The target is methylated-DNA--protein-cysteine methyltransferase, a repair protein that removes alkyl groups from damaged DNA. The site centers on a helix bearing N147, Q150, A151 and E154, a loop around G137 and L139, and the terminal L159 and L160.

Target sequence: MIEYFDIDSPLGRIRLAAQNGELTGCYFEDQKYYPELTTLWRHNPDCTVLQEAARQLELYFAGQLQRFDLPLAPKGTAFQQEVWSALSDIESGRLSTYQQIANFLGRPRATRAVGAAVGRNPISVIIPCHRVIGGNGSLTGYAGGLNRKQALLELENALL

The binder is a nanobody with three binding loops, CDR1 to CDR3, and starts as: QVQLVESGGGLVQAGGSLRLSCAASGSISSISSVGWYRQAPGKERELVAAIHSLIDKLYYADSVKGRFTISRDNAKNTVYLQMNSLKPEDTAVYYCAALPYYTIRKYWGQGTQVTVSS

A model of the two together, with the target as the first chain:
Amino acid sequence: MIEYFDIDSPLGRIRLAAQNGELTGCYFEDQKYYPELTTLWRHNPDCTVLQEAARQLELYFAGQLQRFDLPLAPKGTAFQQEVWSALSDIESGRLSTYQQIANFLGRPRATRAVGAAVGRNPISVIIPCHRVIGGNGSLTGYAGGLNRKQALLELENALL
Amino acid sequence: QVQLVESGGGLVQAGGSLRLSCAASGSISSISSVGWYRQAPGKERELVAAIHSLIDKLYYADSVKGRFTISRDNAKNTVYLQMNSLKPEDTAVYYCAALPYYTIRKYWGQGTQVTVSS
Repeated sequence: MIEYFDIDSPLGRIRLAAQNGELTGCYFEDQKYYPELTTLWRHNPDCTVLQEAARQLELYFAGQLQRFDLPLAPKGTAFQQEVWSALSDIESGRLSTYQQIANFLGRPRATRAVGAAVGRNPISVIIPCHRVIGGNGSLTGYAGGLNRKQALLELENALL
Repeated sequence: QVQLVESGGGLVQAGGSLRLSCAASGSISSISSVGWYRQAPGKERELVAAIHSLIDKLYYADSVKGRFTISRDNAKNTVYLQMNSLKPEDTAVYYCAALPYYTIRKYWGQGTQVTVSS
């Protein structure tokens, strides 16, 4: 059973999802790969891990939090989970390239596959896929749209 | 392409004021953020103040808060840095920078010297 509820943010509505007391999803409205609501999903505004995620996101958007402290359980392949774990090491205000992530994982020829995994991150913002850019300095893409990617990086003082 | 031209630098006594201008021309509709940097001799270039358009927020370095004000005049495509209560430590070459949407690569002006004497 997946528990969810929605919150507002400066960048649009966000859906938070959890299972077994761990955060499994954070999705911007109209983002790419938005999950289909099934009968396995239940609206629960009293879910404690989701309430805590919402509180930390509010502080993050206010510029008062740089590091999330939440139990995360993103669902994906072993490779995807390696990539998402590497993303979690990128600090607010810093950037990495897709090639740097591939090199860090010991897979320097897998840049395209790393990019695909980054784009499939199910926990936007909290797993910081927005902090990964192209080697030429281009923001390249973001499941939530390039305007959201740029706004997150401006909030983190990562662009200037 | 975008071109940035700074002006307004010069020599001023401590406690005085200067207003820097950065006039932008070219493909300016592509610019998302603008800022002022400075570089003192022997030091790294540092961001002093910035305007971010998407989050509608101003940034100031701690060393200049309360003394410097960044502003823009969209009709003139010009960004200003009002520098009040100047200190000798503010002596530097000041650079205007402009950031296009969706990239980290900035356009830079040639810089304008600010010298604050005691």

Both chains are numbered sequentially. All structures and binding effects here are computed, and only experiments could confirm them.

Trial 1. What does Y102R do in CDR3, where the tyrosine lies against target L139, L146, N147 and Q150 and hydrogen-bonds to N147?

Result: Predicted binding is much weaker than at the start, with no reliable bound arrangement. A flexible, charged arginine probably cannot replace the ring in this partly hydrophobic patch.

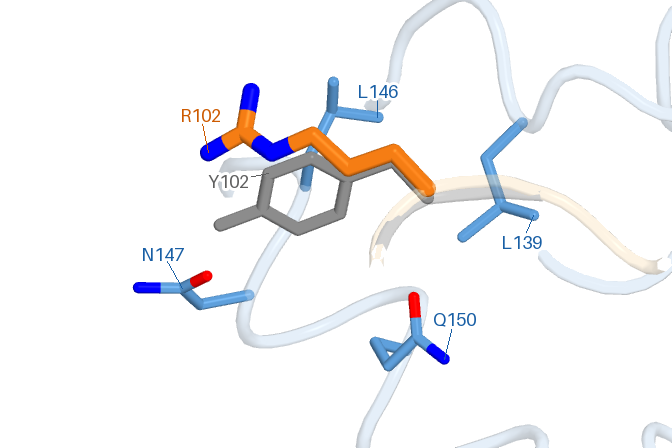
Y102R, with the old side chain gray, the new one orange, and target L139, L146, N147 and Q150 blue. Here and below, any dashes link polar atoms that lie close in one sampled model; the text counts only contacts that most of the models share.

Trial 2. How does S33G/Y101I/Y102F/I104L fare? Besides Y102, it replaces CDR1's S33, hydrogen-bonded to target E154; Y101, which grazes Q150; and I104, which rests on I133 and G137.

Result: The calculation strongly disfavors it and cannot place the binder reliably. Phenylalanine lacks tyrosine's hydrogen-bonding hydroxyl, but any of the four mutations could be responsible.

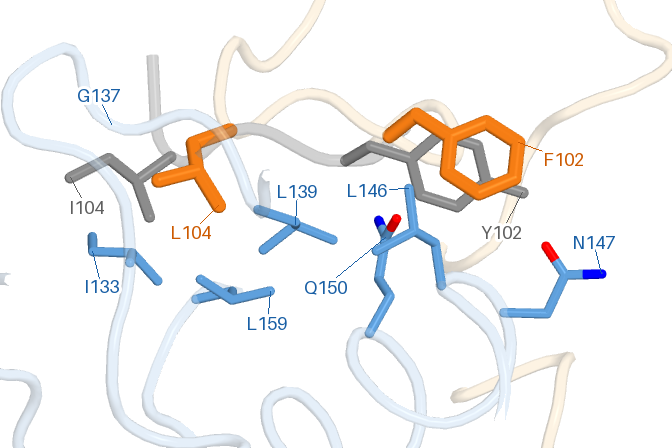
Y102F and I104L beside target I133, G137, L139 and N147.

Trial 3. What about S33H/L54K/Y101N/Y102D, which revisits three of those positions and changes CDR2's L54, seated against target N147, Q150 and A151?

Result: Predicted binding is far weaker, and the arrangement is uncertain. Putting charges in place of two side chains that cover the helix may be costly.

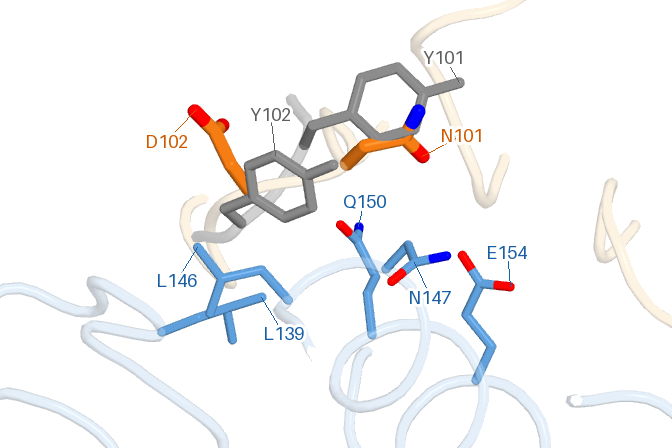
Y102D and Y101N near target L139, N147 and Q150.

Trial 4. How does Y102L, a nonpolar replacement for the ring against target L139 and L146, compare with the start?

Result: It is heavily disfavored by the calculation, which yields no dependable complex. Hydrophobicity alone seems insufficient without tyrosine's shape or hydroxyl.

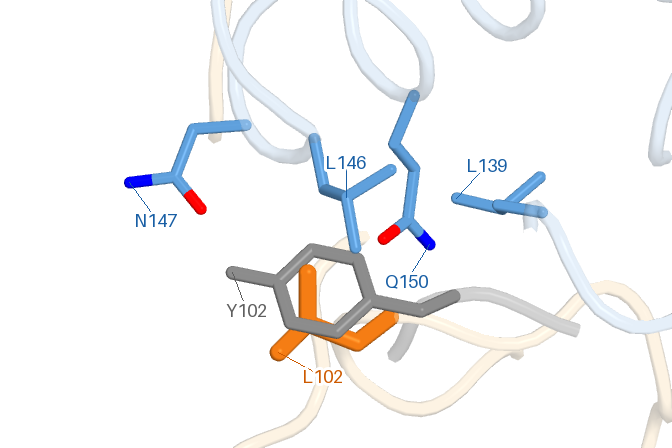
Y102L among target L139, L146, N147 and Q150.

Trial 5. What follows from V34L/Y102K, changing the same tyrosine and a CDR1 valine that brushes target L160?

Result: Predicted binding is again much weaker, with no trustworthy placement. Losing Y102 is the likely cause, given the single mutations there.

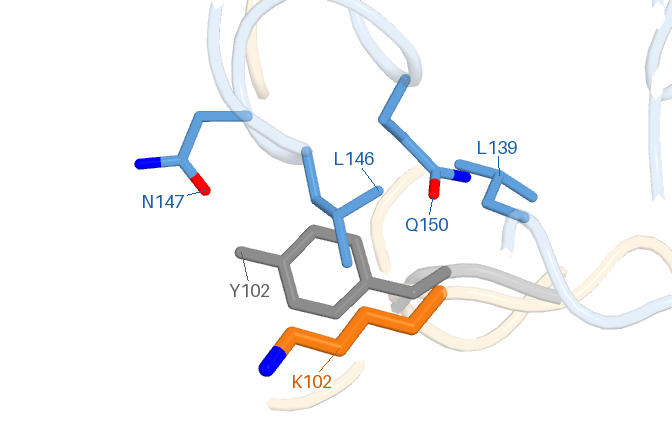
Y102K with target L139, L146, N147 and Q150.

Trial 6. What does Y101P do alone, at a CDR3 position that only skims target Q150?

Result: Predicted binding is stronger, making this the current lead. Proline also only skims Q150, but binder S53 gains hydrogen bonds to Q150 and E154, while H52 leaves L160. Proline's restricted backbone may hold the loop in a useful shape.

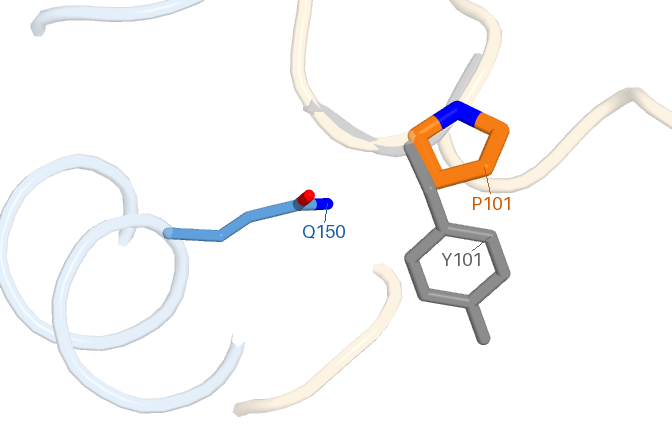
Y101P next to target Q150.

Trial 7. How does H52L/T103S affect the current lead? CDR2's H52 rests on target E154 and hydrogen-bonds to N157, while CDR3's T103 bonds to the G137 backbone.

Result: The calculation strongly disfavors the pair. L52 touches E154 and L160, but both hydrogen bonds disappear, which may explain the decline. Serine keeps a hydroxyl, so threonine's methyl may help orient that group.

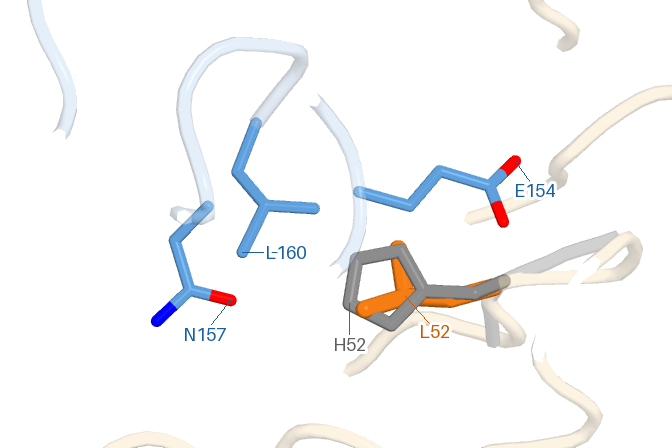
H52L beside target E154, N157 and L160.

Trial 8. What happens with L54Y/Y102S/T103L/I104H, replacing two binder residues on the target helix and two that hydrogen-bond to target G137?

Result: Predicted binding is far weaker, and no convincing complex emerges. Disturbing helix and loop contacts together probably removes too much support.

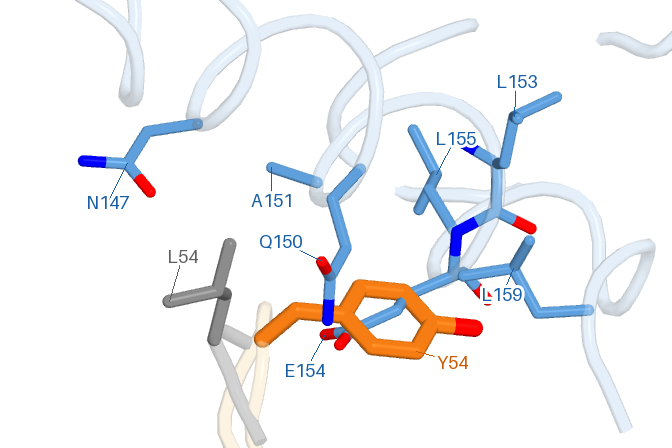
L54Y, laid onto the earlier design's pose, near target N147, Q150, A151 and E154.

Trial 9. What is the effect of H52Y/L99V, where H52 meets target E154 and N157, and CDR3's L99 leans on L159 and L160?

Result: The pair is favored by the calculation and joins Y101P in the current lead. Y52 keeps histidine's contacts and adds L160, while the smaller V99 touches the terminal leucines only lightly. Binder I31 gains a backbone hydrogen bond to Q150 and I104 reaches target L95, though S53 loses hydrogen bonds. Tyrosine's combination of reach and polarity may help, but neither mutation is tested alone.

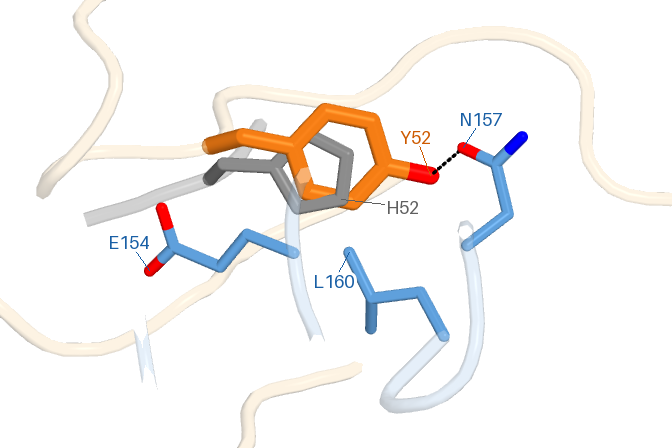
H52Y with target E154, N157 and L160.

Trial 10. How does Y52H/S53P/L54I/K57R fare in CDR2? Y52 contacts target E154, N157 and L160, S53 grazes E154, L54 lies along the helix, and K57 has no lasting partner.

Result: Predicted binding is stronger, and all four mutations carry forward. H52, P53 and I54 all press against E154, R57 hydrogen-bonds to the backbone of target F61, and binder I55 reaches target L11. A stiffer loop and arginine's longer reach plausibly outweigh the hydrogen bonds lost from binder positions 33 and 52.

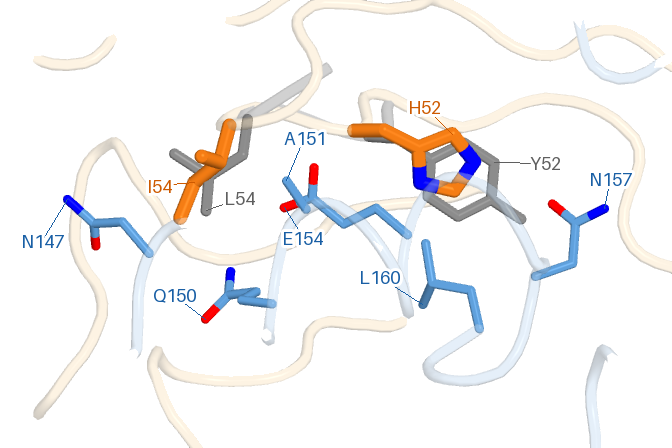
L54I and Y52H near target Q150, A151, E154 and N157.

Trial 11. What about P101Y/R105L, at CDR3 positions that lightly touch target Q150 and N136, respectively?

Result: Predicted binding is weaker than for the current lead. Both new side chains remain peripheral. Binder S32 gains a hydrogen bond, but I31 and framework residue Y37 each lose one, and P53 slips from E154. This fits an indirect role for P101, although R105L may contribute.

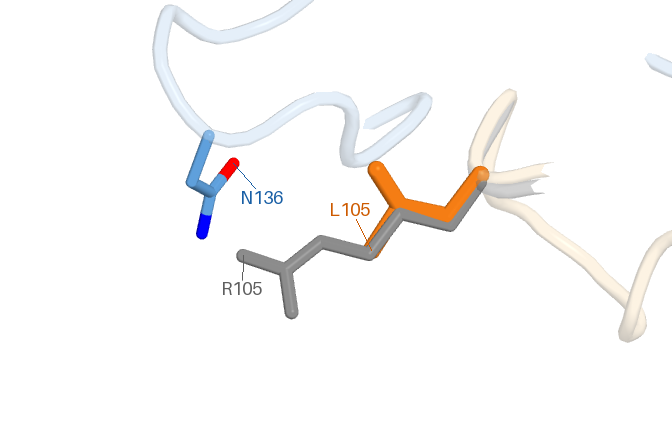
R105L beside target N136.

Trial 12. What comes of I54Y/R57K, given that I54 covers target N147, Q150, A151 and E154, and R57 bonds to target F61?

Result: The calculation disfavors it by a wide margin. Y54 keeps the same partners, but K57 loses the hydrogen bond, and binder I31 and P53 lose helix contacts. Lysine may be a poor substitute for arginine's broad donor group, or the bulky ring may displace its neighbors.

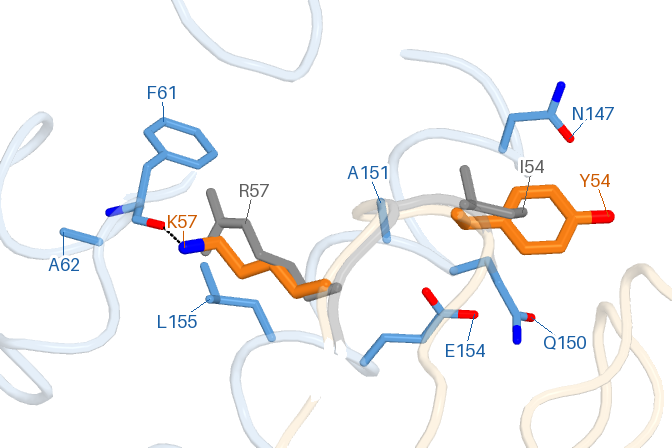
I54Y and R57K with target F61, N147, A151 and E154.

Trial 13. How does P53N/I55Y/A97M/I104L compare? P53 meets target E154; I55 sits against target L11, A151 and E154; A97 brushes L160; and I104 contacts target L95, I133 and G137.

Result: Predicted binding is much weaker, leaving the binder's position unresolved. Larger or differently branched side chains may fit poorly, but no single cause can be identified.

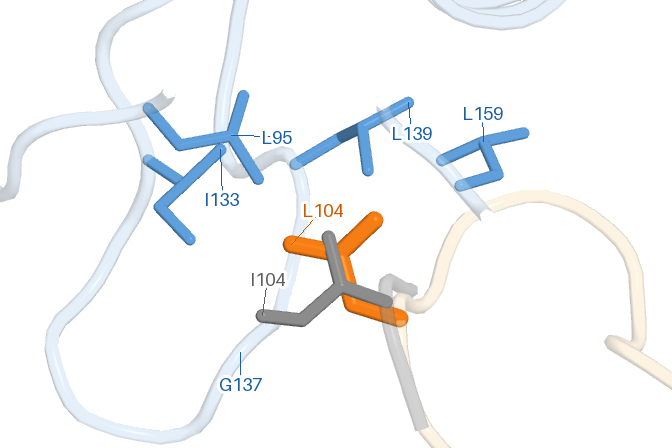
I104L among target L95, I133 and G137.

Trial 14. What does I28T/P53V/I54D/T103S do? CDR1's I28 has no stable contact, P53 and I54 lie against target E154, and T103 bonds to G137.

Result: It is strongly disfavored by the calculation. D54 puts a negative charge near E154, V53 loses steady contact, and S103 lacks the G137 bond. Charge repulsion and lost packing probably outweigh new hydrogen bonds from binder S32 and S33.

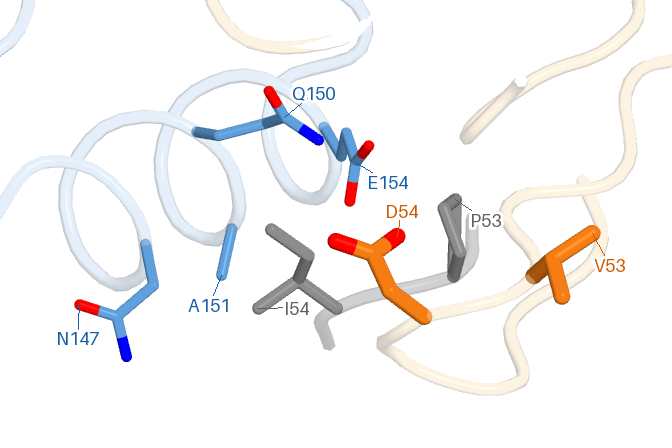
I54D and P53V near target N147, Q150, A151 and E154.

Trial 15. What happens with S33L/T103S, where S33 now rests on target L160 and T103 bonds to the G137 backbone?

Result: Predicted binding is far weaker. L33 reaches both terminal leucines, yet hydrogen bonds from binder positions 31, 37 and 103 vanish. The extra nonpolar contact apparently cannot compensate.

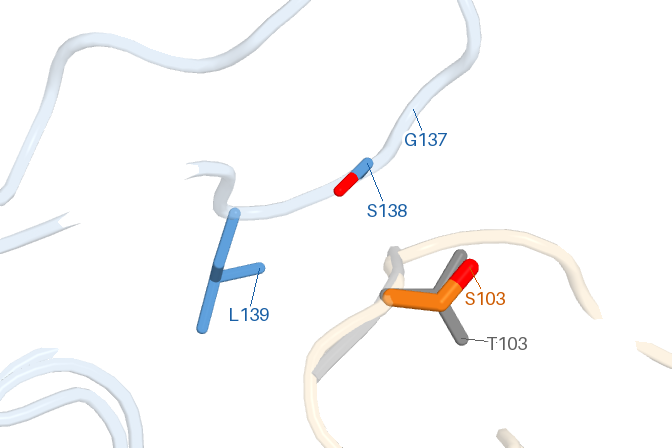
T103S beside target G137, S138 and L139.

Trial 16. How does K106P fare, replacing a CDR3 lysine that lies against target L160?

Result: The calculation heavily disfavors it. P106 makes no lasting target contact and P53 leaves E154, although binder Y37 and R105 gain packing. Proline lacks lysine's reach and may distort the loop here.

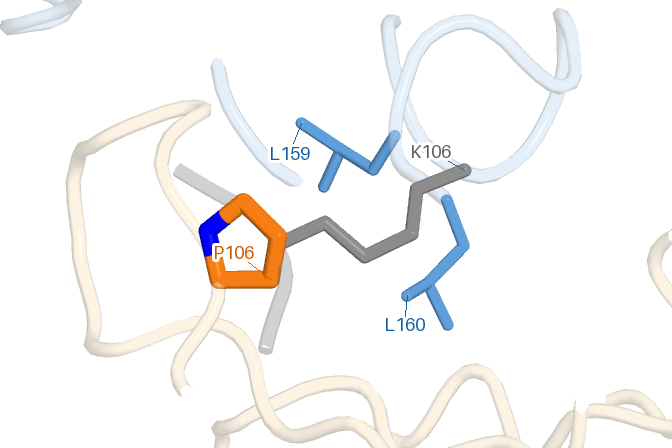
K106P with target L159 and L160.

The best design overall comes from trial 10. It carries S53P/L54I/K57R/L99V/Y101P, with a confidently modelled interface and much stronger predicted binding than the start.

Final sequence: QVQLVESGGGLVQAGGSLRLSCAASGSISSISSVGWYRQAPGKERELVAAIHPIIDRLYYADSVKGRFTISRDNAKNTVYLQMNSLKPEDTAVYYCAAVPPYTIRKYWGQGTQVTVSS

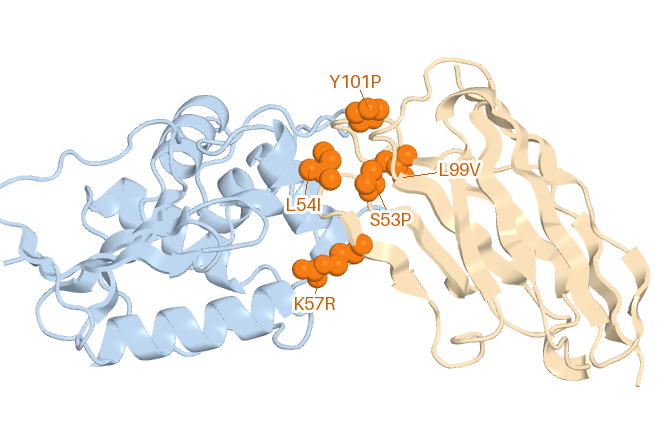
The final complex, with the target pale blue, the binder pale orange, and side chains that differ from the start as orange spheres.

The predictions favor a binder that holds both the target's helix and its G137 loop. In CDR3, they favor tyrosine at 102 against target L146 and N147, threonine at 103 bonding to G137, and isoleucine at 104 against target L95 and I133. Proline suits 101, while 106 favors lysine's long reach to L160. In CDR2, they favor H52 and P53 against E154, branched hydrophobic side chains at 54 and 55, and arginine at 57 reaching target F61. Only positions 101, 102 and 106 are tested singly, so the other preferences are less certain.

The calculations argue against replacing Y102 or putting proline at 106 and, more tentatively, against serine at 103 or a charged or bulky aromatic side chain at 54.